# Side-chain substitutions in a minibinder against shikimate dehydrogenase

This site on bacterial NADP-dependent shikimate dehydrogenase poses a problem of mixed chemistry. Much of it is built from loops, which present nonpolar groups such as proline, leucine and methionine among basic side chains and exposed backbone. A binder has to cover the greasy surface while giving the polar groups something in exchange for the water they lose.

The target sequence is: MIGPDTKLIALIGNPIRHSFSPRIQNYFIEKYSKDAVYLVFELREENLKEAFNGAKKLGFAGLNVTMPYKKEVFKLVNKADRISTAIKSVNTVKFDKKTGTSKGFNTDVPGFLCSLDKKKFNWSGSNCLVIGAGGAARGAIYGMLKKKVKEIWVYNRTKEKVNEIIRDLKNEGSNKIKALNSINDIDNKINDINLIVNCTPLGMDIKSFKNVIPVPGRWNLRGKFIFDMVYKPVKTLLLKKAKKEGAKVIDGIDLLVYQAASSFEVWFGIMPEHKCIEEIKRTILIDIENNKLKY

The starting binder, a helical protein of 74 residues, is: QLLNFNDPEDVLWSIFDILADAVDNGDTPEQGMDALVREAQKAEGDDDADAQRALVHQFFSDEEVAEVLAFLFR

The predicted pose of the binder on its target:
């Protein structure tokens, strides 16, 4: 029952009506018996600063932050964790009611790392291939650098976006990052690649593009880990190829749930148990497969 | 980075690059679609926004642009 001691946590963004975050977070709140509710506020850009300060003054326990405000909220928080500082992106805010201060966190990077750690990926000395150079790629690359991988090969059709990541992460060990001119340039090294991560929307269930696989068909994926950040569909053509060829697969639902679990830990000091993570993953999978049931 | 509607795979990558820039600008889905239409107008040499929006819609609906933007912001 909602009462005067109930903690308020809110997702802010625009658009946010298709987010699974309220479903995931309210499931964790119920499972761990927290006197809290997770709310959703679709905000226009001109209202962001006032809404952020209003949430702080109203005594909210925290925020989740999504599109398009992660970079701007990084500028609004009083303090930021190391990840948020390095990539200039905040998806999680914790308010300290006693001091009136805010701390920003990035839980997308830990979510990415946890998804692979759960599958027992051996980070040290590994060679990684990242496809894409957007925000998801930047987070994945940062996580790889902190895990002391050997080399990170990055392909994006617009190579300058890769060069931007390299420049932005120069103090984080970005000398390990190699920008490809063509996906074909790595053919001679593909047997040495341990992990391939698709950070592009290639393979999404979008009418003209759902039959696209973001790697050459000639590659044999046996023995590799393949992470597809696309989660609609959950079983992309890339992941089907990978599984058929004997690779270990990580889907976009893993990232979605593990980043939410990391945010829950920020607010409540409890990392959700594996059993709870698997339960909510199954529920979300069912909802995605029944996409015809609208919100 | 210019749209080439005669090469569907190139269109897909170009759309992702254009929408990634829209993300950096903090654009709404409607503004993202407008950016695609403007690039189509440039590529085709035709300022008719309705005609170029129809061309873009052969690849993406307005809802699909919103889904791609939501993905790119992760």
């Amino acid at each position: 029952m909602i009462g005067p001691d109930t903690k308020l946590i809110a997702l802010i963004g625009n658009p946010i009506r298709h987010s699974f975050s309220p479903r995931i977070q309210n499931y964790f709140i119920e499972k761990y018996s927290k006197d809290a509710v997770y709310l959703v506020f679709e905000l226009r850009e001109e209202n962001l600063k006032e809404a952020f300060n209003g949430a702080k003054k109203l005594g909210f326990a925290g925020l989740n932050v999504t599109m398009p405000y992660k970079k701007e909220v990084f500028k609004l928080v009083n303090k930021a964790d190391r990840i948020s500082t390095a990539i200039k992106s905040v998806n999680t805010v914790k308010f300290d009611k006693k001091t009136g201060t805010s701390k920003g966190f990035n839980t997308d990077v830990p979510g990415f790392l946890c998804s692979l750690d759960k599958k027992k990926f051996n980070w040290s000395g590994s060679n990684c291939l990242v496809i894409g150079a957007g925000g998801a790629a930047r987070g994945a690359i940062y996580g790889m650098l902190k895990k002391k991988v050997k080399e990170i090969w990055v392909y994006n059709r617009t190579k300058e976006k890769v060069n931007e990541i390299i420049r932005d992460l120069k103090n984080e060990g970005s000398n390990k990052i190699k920008a490809l001119n063509s996906i074909n340039d790595i053919d001679n090294k593909i047997n040495d690649i341990n992990l391939i991560v698709n950070c592009t929307p290639l393979g999404m269930d979008i009418k003209s593009f759902k039959n696209v696989i973001p790697v050459p068909g000639r590659w044999n994926l046996r023995g590799k880990f393949i992470f597809d950040m696309v989660y609609k569909p959950v079983k992309t053509l890339l992941l089907k190829k990978a599984k058929k060829e004997g690779a270990k697969v990580i889907d976009g639902i893993d990232l979605l749930v593990y980043q939410a679990a990391s945010s829950f830990e920020v607010w409540f000091g409890i990392m959700p148990e594996h059993k709870c993570i698997e339960e909510i993953k199954r529920t979300i999978l069912i909802d995605i497969e029944n996409n015809k049931l609208k919100y | 980075q210019l749209l080439n509607f005669n090469d569907p795979e190139d269109v897909l990558w170009s759309i992702f690059d254009i929408l990634a820039d829209a993300v950096d600008n903090g654009d709404t889905p409607e503004q993202g679609m407008d950016a695609l239409v403007r690039e189509a107008q440039k590529a085709e040499g035709d300022d008719d926004a309705d005609a170029q929006r129809a061309l873009v819609h052969q690849f993406f609906s307005d809802e699909e642009v919103a889904e791609v933007l939501a993905f790119l912001f992760r």

All structures and binding effects here are computed predictions, with no laboratory measurement behind them.

In the starting model, the binder's helix 1 lies against the target loops around Arg157 and Pro201, while helix 4 reaches target Met67, Ile206 and Met229. Each design is compared with the baseline, meaning the best sequence up to that point.

## p.Glu64Gln/p.Leu69Met

Were the binder to take on p.Glu64Gln/p.Leu69Met, predicted binding would be essentially unchanged. Both positions lie in helix 4. Glutamine still rests against target Ile206 but loses the glutamate's hydrogen bond to the backbone of target Lys207, and methionine only grazes target Met67, where leucine packs properly. The substitutions could each be neutral or could cancel. The starting sequence remains the baseline.

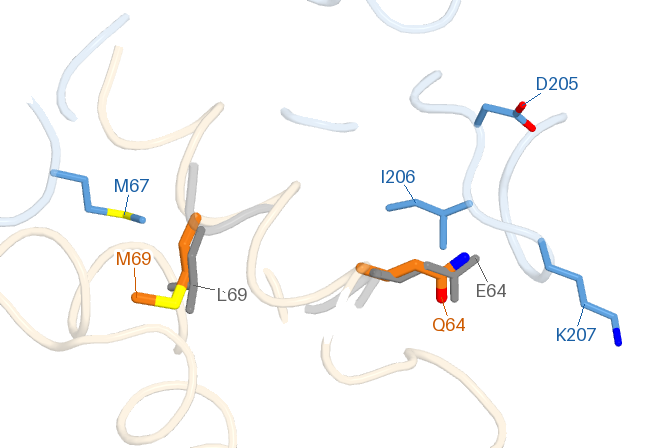
The p.Glu64Gln/p.Leu69Met substitutions, with old side chains in gray, new ones in orange, and target Met67, Ile206 and Lys207 in blue. In every panel, a dashed line is a polar contact in that particular model; some don't hold up in repeat predictions, and the text doesn't count them.

## p.Asp17Glu/p.Glu64Ile

The p.Asp17Glu/p.Glu64Ile change seems to help predicted binding. In helix 1, Asp17 already forms a salt bridge with target Arg157 and a hydrogen bond to target Thr158. Glutamate, one methylene longer, keeps both, lies against the arginine, and adds hydrogen bonds to target Asn156 and the Thr158 backbone. In helix 4, Ile64 gives up the bond to target Lys207 but contacts target Phe209 as well as Ile206. Longer polar reach and added nonpolar contact are both plausible causes, and both substitutions enter the baseline.

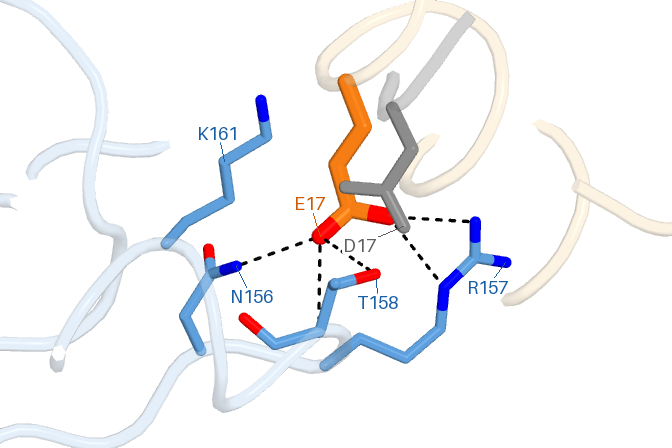
The p.Asp17Glu substitution beside target Asn156, Arg157, Thr158 and Lys161.

## p.Phe16Asn

In the p.Phe16Asn variant, predicted recognition of the target is far poorer than in the baseline. The binder's Phe16 projects from helix 1 onto target Thr200 and Pro201. With asparagine, the binder cannot be placed reliably, so there are no new contacts to interpret. Aromatic rings stack well against proline, and a small polar amide is presumably a poor replacement. Phe16 stays.

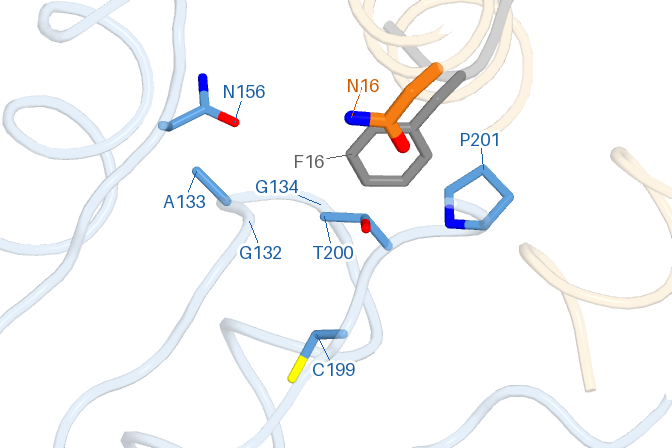
The p.Phe16Asn substitution with target Gly132, Thr200, Pro201 and their neighbours.

## p.Leu12Phe/p.Gly26Tyr

In the p.Leu12Phe/p.Gly26Tyr variant, the modelled interaction is greatly weakened. In the baseline, Leu12 of helix 1 sits among target Pro201, Leu202 and Phe209, and the binder's loop residue Gly26 just brushes target Glu45 and Pro68. The variant yields no trustworthy arrangement of the complex. Either ring might crowd its surroundings, or the loop might need glycine's flexibility, but the design cannot distinguish these possibilities. Neither substitution is kept.

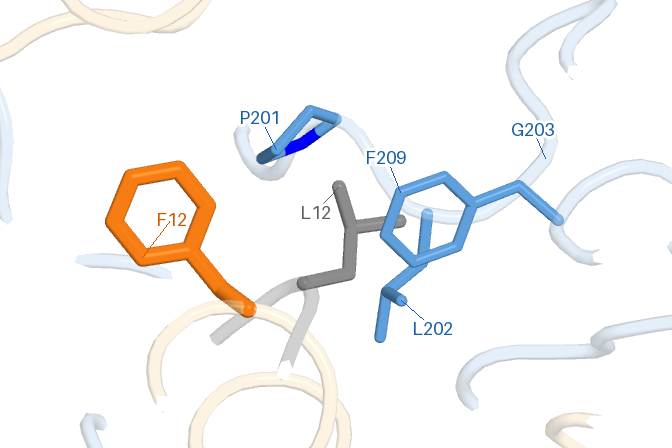
The p.Leu12Phe substitution among target Pro201, Leu202 and Phe209.

## p.Leu69Met

Were the binder to take on p.Leu69Met alone, the expected result would be better binding. Both side chains reach from helix 4 to target Met67, though flexible methionine may fit it more comfortably. Elsewhere, binder Phe5 gains target Phe209 and binder Phe16 gains target Leu202, while some helix 1 contacts lapse. The same substitution brings no gain alongside p.Glu64Gln in the starting sequence, so its value appears to depend on context. Met69 joins the baseline.

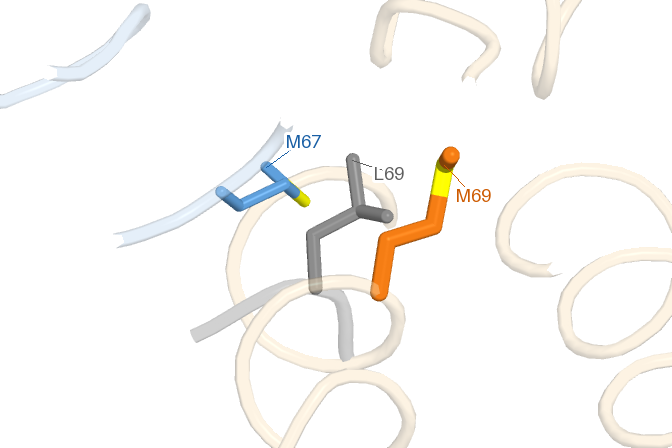
The p.Leu69Met substitution next to target Met67.

## p.Ala20Ser

The p.Ala20Ser change seems, in the model, to help. Ala20 of helix 1 has no consistent partner, and serine comes only into glancing contact with target Gly134. A small hydroxyl could suit the exposed backbone of a glycine-rich loop, but no hydrogen bond appears, so the local contact explains little. Farther off, binder Phe5, Pro8 and Trp13 pick up target Ser208, Val212 and Ile131, respectively. Ser20 is carried forward.

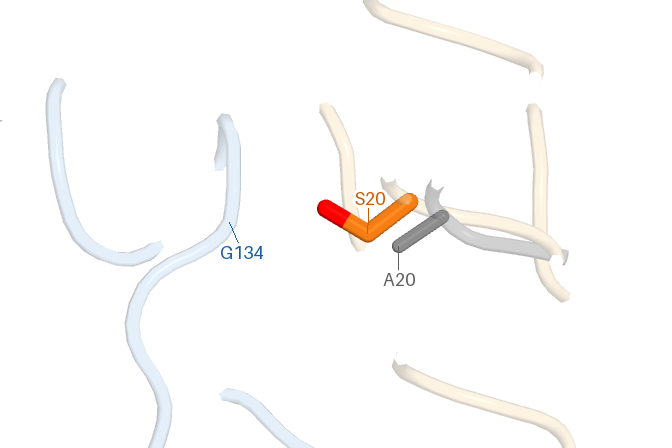
The p.Ala20Ser substitution near target Gly134.

## p.Val11Leu

In the p.Val11Leu variant, computed recognition is poorer than in the baseline. Either residue at this helix 1 position contacts target Phe209. With leucine, however, binder Phe5 loses target Ser208 and Phe209, and binder Pro8 loses target Val212. The longer side chain may hold the binder's N-terminal segment away from this patch. Val11 is retained.

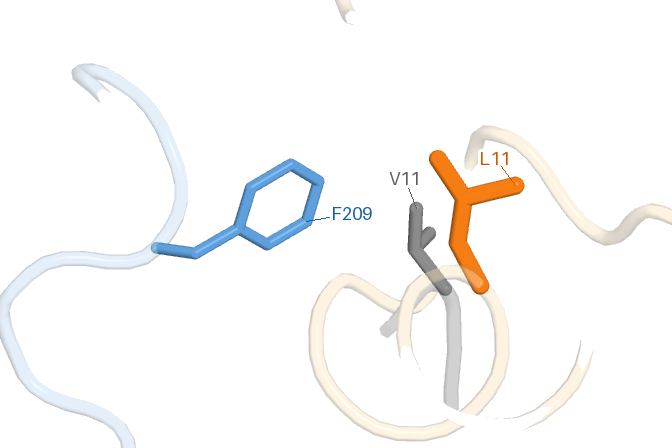
The p.Val11Leu substitution against target Phe209.

## p.Phe73Gly

In the p.Phe73Gly variant, the predicted interaction is preserved. Phe73, at the end of helix 4, only skims target Gly135 and Ala136 in this baseline, whereas glycine makes a backbone hydrogen bond to target Lys70. The ring apparently contributes little, or the new bond makes up for it. With no clear gain, the baseline is unchanged.

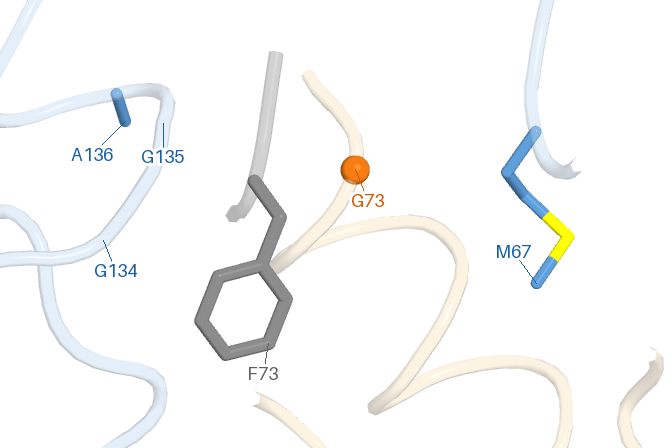
The p.Phe73Gly substitution with target Met67, Gly134, Gly135 and Ala136.

## p.Phe16Ala

Were the binder to take on p.Phe16Ala, the result would be a large loss of predicted binding. The helix 1 ring spans target Gly132, Thr200 and Pro201. Alanine still reaches Pro201 and meets target Phe209, but the whole binder shifts, and its Phe5 and Pro8 come away from Phe209. Since alanine and asparagine both fare badly, the likely cause is loss of the ring's bulk and shape, more than added polarity. The baseline keeps Phe16.

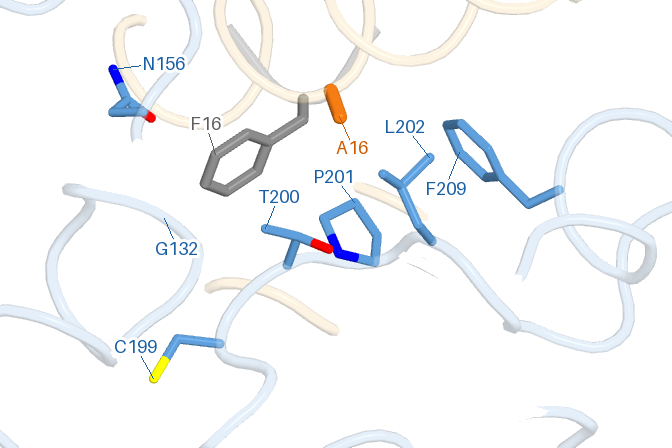
The p.Phe16Ala substitution amid target Gly132, Thr200, Pro201 and Phe209.

## p.Leu12Ala/p.Ile64Glu/p.Phe73Gly

The p.Leu12Ala/p.Ile64Glu/p.Phe73Gly change seems to benefit computed binding. In helix 1, Ala12 keeps target Leu202 and Phe209 but no longer reaches Val212. In helix 4, the restored Glu64 keeps target Ile206 and loses Tyr295, while Gly73 again bonds to target Lys70. Binder Ile15 and Val68 now contact target Phe209, as binder Phe5 and Pro8 leave it.

A smaller residue at position 12 may let the helices settle around that ring. Gly73 alone is neutral on the same baseline, which points to the other substitutions or to the combination. Evidently Ile64 is not essential. All three go forward.

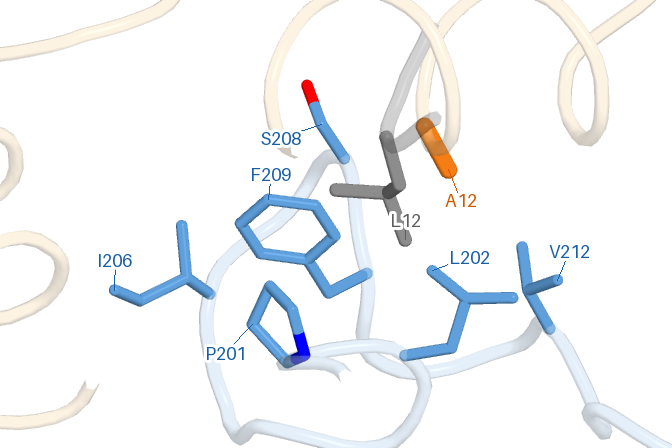
The p.Leu12Ala substitution with target Leu202, Phe209, Val212 and nearby residues.

## p.Glu67Ala

In the p.Glu67Ala variant, predicted recognition is about equal to that of the baseline. Glu67 of helix 4 lies against target His18 and pairs with target Lys232. Alanine gives up both and touches target Tyr295. The salt bridge may be worth little, as is common when water competes for the charges. Glu67 stays in the baseline.

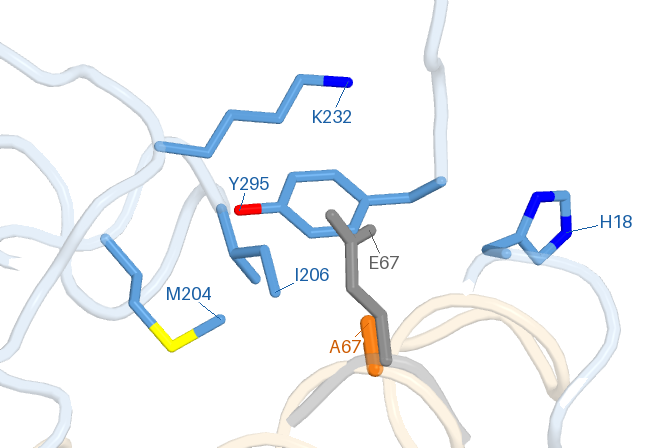
The p.Glu67Ala substitution near target His18, Lys232 and Tyr295.

## p.Ser14Thr

In the p.Ser14Thr variant, the computed interaction holds at about the same level. Both residues offer a hydroxyl from helix 1, and both hydrogen-bond to target Arg157. Threonine's extra methyl finds no new partner, which fits the lack of effect. Ser14 remains.

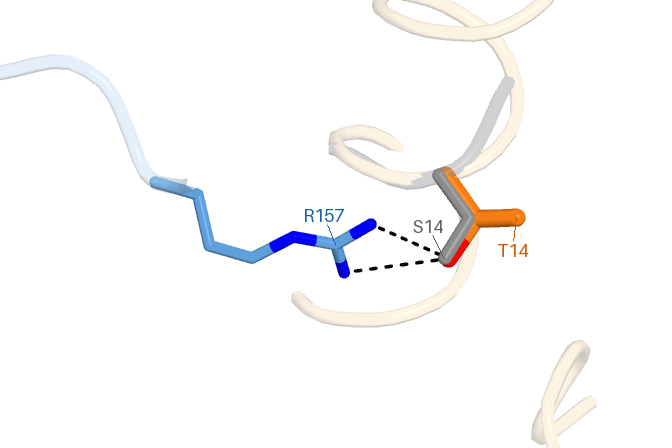
The p.Ser14Thr substitution beside target Arg157.

## p.Trp13Gln/p.Leu72Tyr

Were the binder to take on p.Trp13Gln/p.Leu72Tyr, a loss of binding would be expected. Trp13 of helix 1 fills a pocket lined by target Ile131, Tyr155, Asn156, Arg157, Thr200 and Leu202. Glutamine retains only marginal contact with Arg157 and Leu202. In helix 4, tyrosine meets target Pro201 just as Leu72 does. The vacated pocket is the likelier cause, although the tyrosine is not tested separately. Both substitutions are dropped.

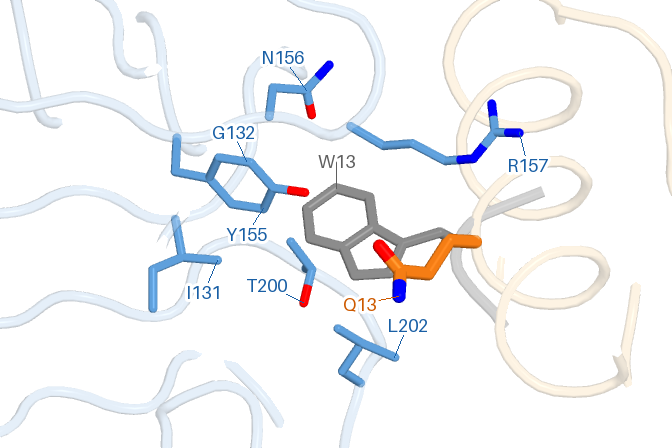
The p.Trp13Gln substitution among target Ile131, Tyr155, Arg157 and Leu202.

## p.Pro8Gln/p.Gly26Leu/p.Glu67Phe

The p.Pro8Gln/p.Gly26Leu/p.Glu67Phe change seems to hurt predicted binding. Gln8 in helix 1 makes firmer contact with target Val212, and Leu26 in the binder's loop stays at the fringe of target Pro68. Phe67 in helix 4 trades the salt bridge for broad contact with target His18, Met204, Tyr231, Lys232 and Tyr295, while binder Val68 loses Met204. These contacts do not readily explain the decline. Replacing a proline and a glycine may carry a conformational cost. The baseline stands.

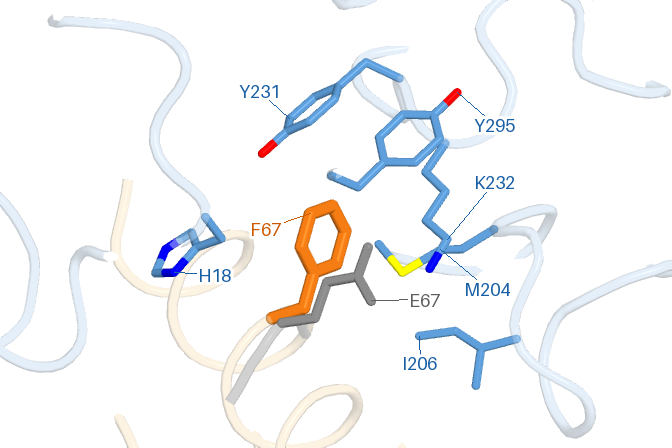
The p.Glu67Phe substitution with target His18, Met204, Tyr231, Lys232 and Tyr295.

## p.Glu63Ser

In the p.Glu63Ser variant, modelled recognition roughly matches the baseline. Glu63 of helix 4 leans on target His18, whereas serine has no lasting contact with the target. That contact therefore looks dispensable, but the substitution brings no advantage and is not adopted.

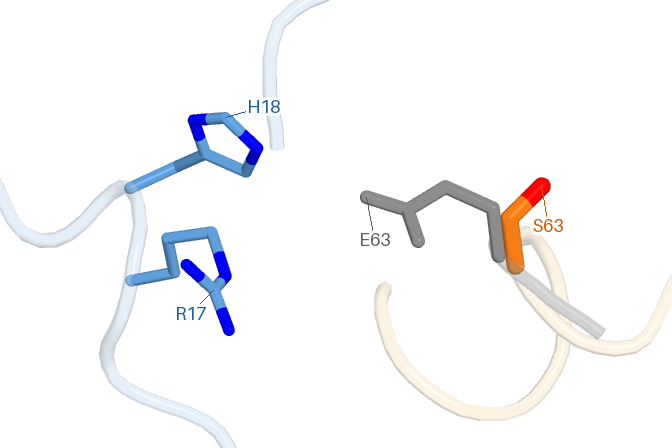
The p.Glu63Ser substitution near target Arg17 and His18.

## p.Phe60Ile

In the p.Phe60Ile variant, the predicted interaction is strengthened. Phe60, in the binder loop before helix 4, contacts target Ile206 and Ser208, yet isoleucine has no persistent target partner. The gain is probably indirect: the backbone of binder Phe59 now hydrogen-bonds to target Ser208, and binder Gly73 forms a backbone-to-backbone bond with target Met67. Removing the ring may permit a closer approach of the main chain. Ile60 is kept.

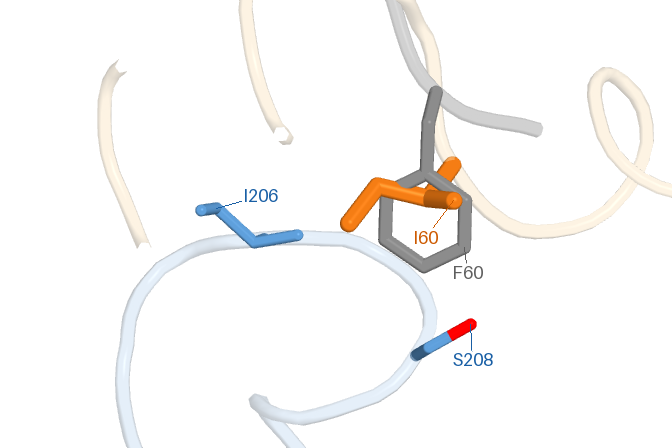
The p.Phe60Ile substitution beside target Ile206 and Ser208.

## The resulting binder

The best design overall carries p.Leu12Ala/p.Asp17Glu/p.Ala20Ser/p.Phe60Ile/p.Leu69Met/p.Phe73Gly, with position 64 back at its original glutamate. It is predicted to bind far better than the starting sequence, and its interface is modelled with confidence.

Its sequence is: QLLNFNDPEDVAWSIFEILSDAVDNGDTPEQGMDALVREAQKAEGDDDADAQRALVHQFISDEEVAEVMAFLGR

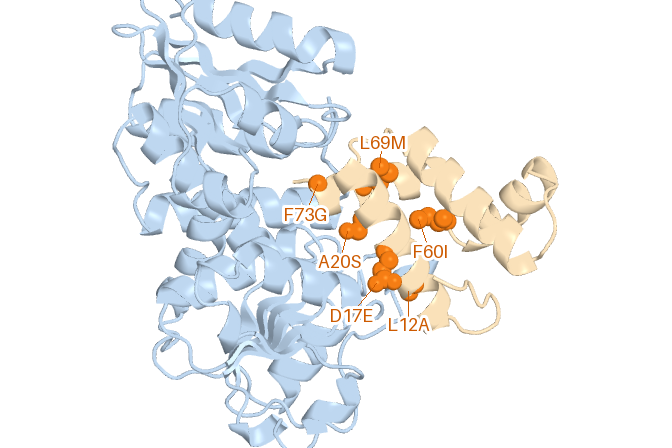
The whole final complex, with the target in pale blue, the binder in pale orange, and side chains that differ from the start as orange spheres.

## What this target wants from a binder

The predictions favor aromatic anchors on helix 1. The clearest is Phe16, over target Gly132, Thr200 and Pro201. Trp13, in the neighbouring pocket, is supported by its contacts and by a paired substitution. Around these anchors, the favored designs offer acidic and hydroxyl groups: binder Asp10, Glu17 and serine or threonine at position 14 engage target Arg157, and binder Asp21 pairs with target Lys161.

On helix 4, the models favor nonpolar cover, with Val68, Phe71 and Leu72 around target Pro201 and Met69 against target Met67, though only Met69 is tested alone. Binder positions 63 and 67 each tolerate a smaller residue. Elsewhere, modest size does well: valine at 11, serine at 20, isoleucine at 60 and, in combination, alanine at 12 and glycine at 73.

The predictions argue against shrinking binder Phe16 or lengthening Val11 to leucine. Replacing Trp13 and putting bulky residues at binder positions 12 or 26 also look risky, although that evidence comes only from combined substitutions. Away from the anchors, extra side-chain contact is a poor guide to predicted binding, and leaving room for the backbone may count for more.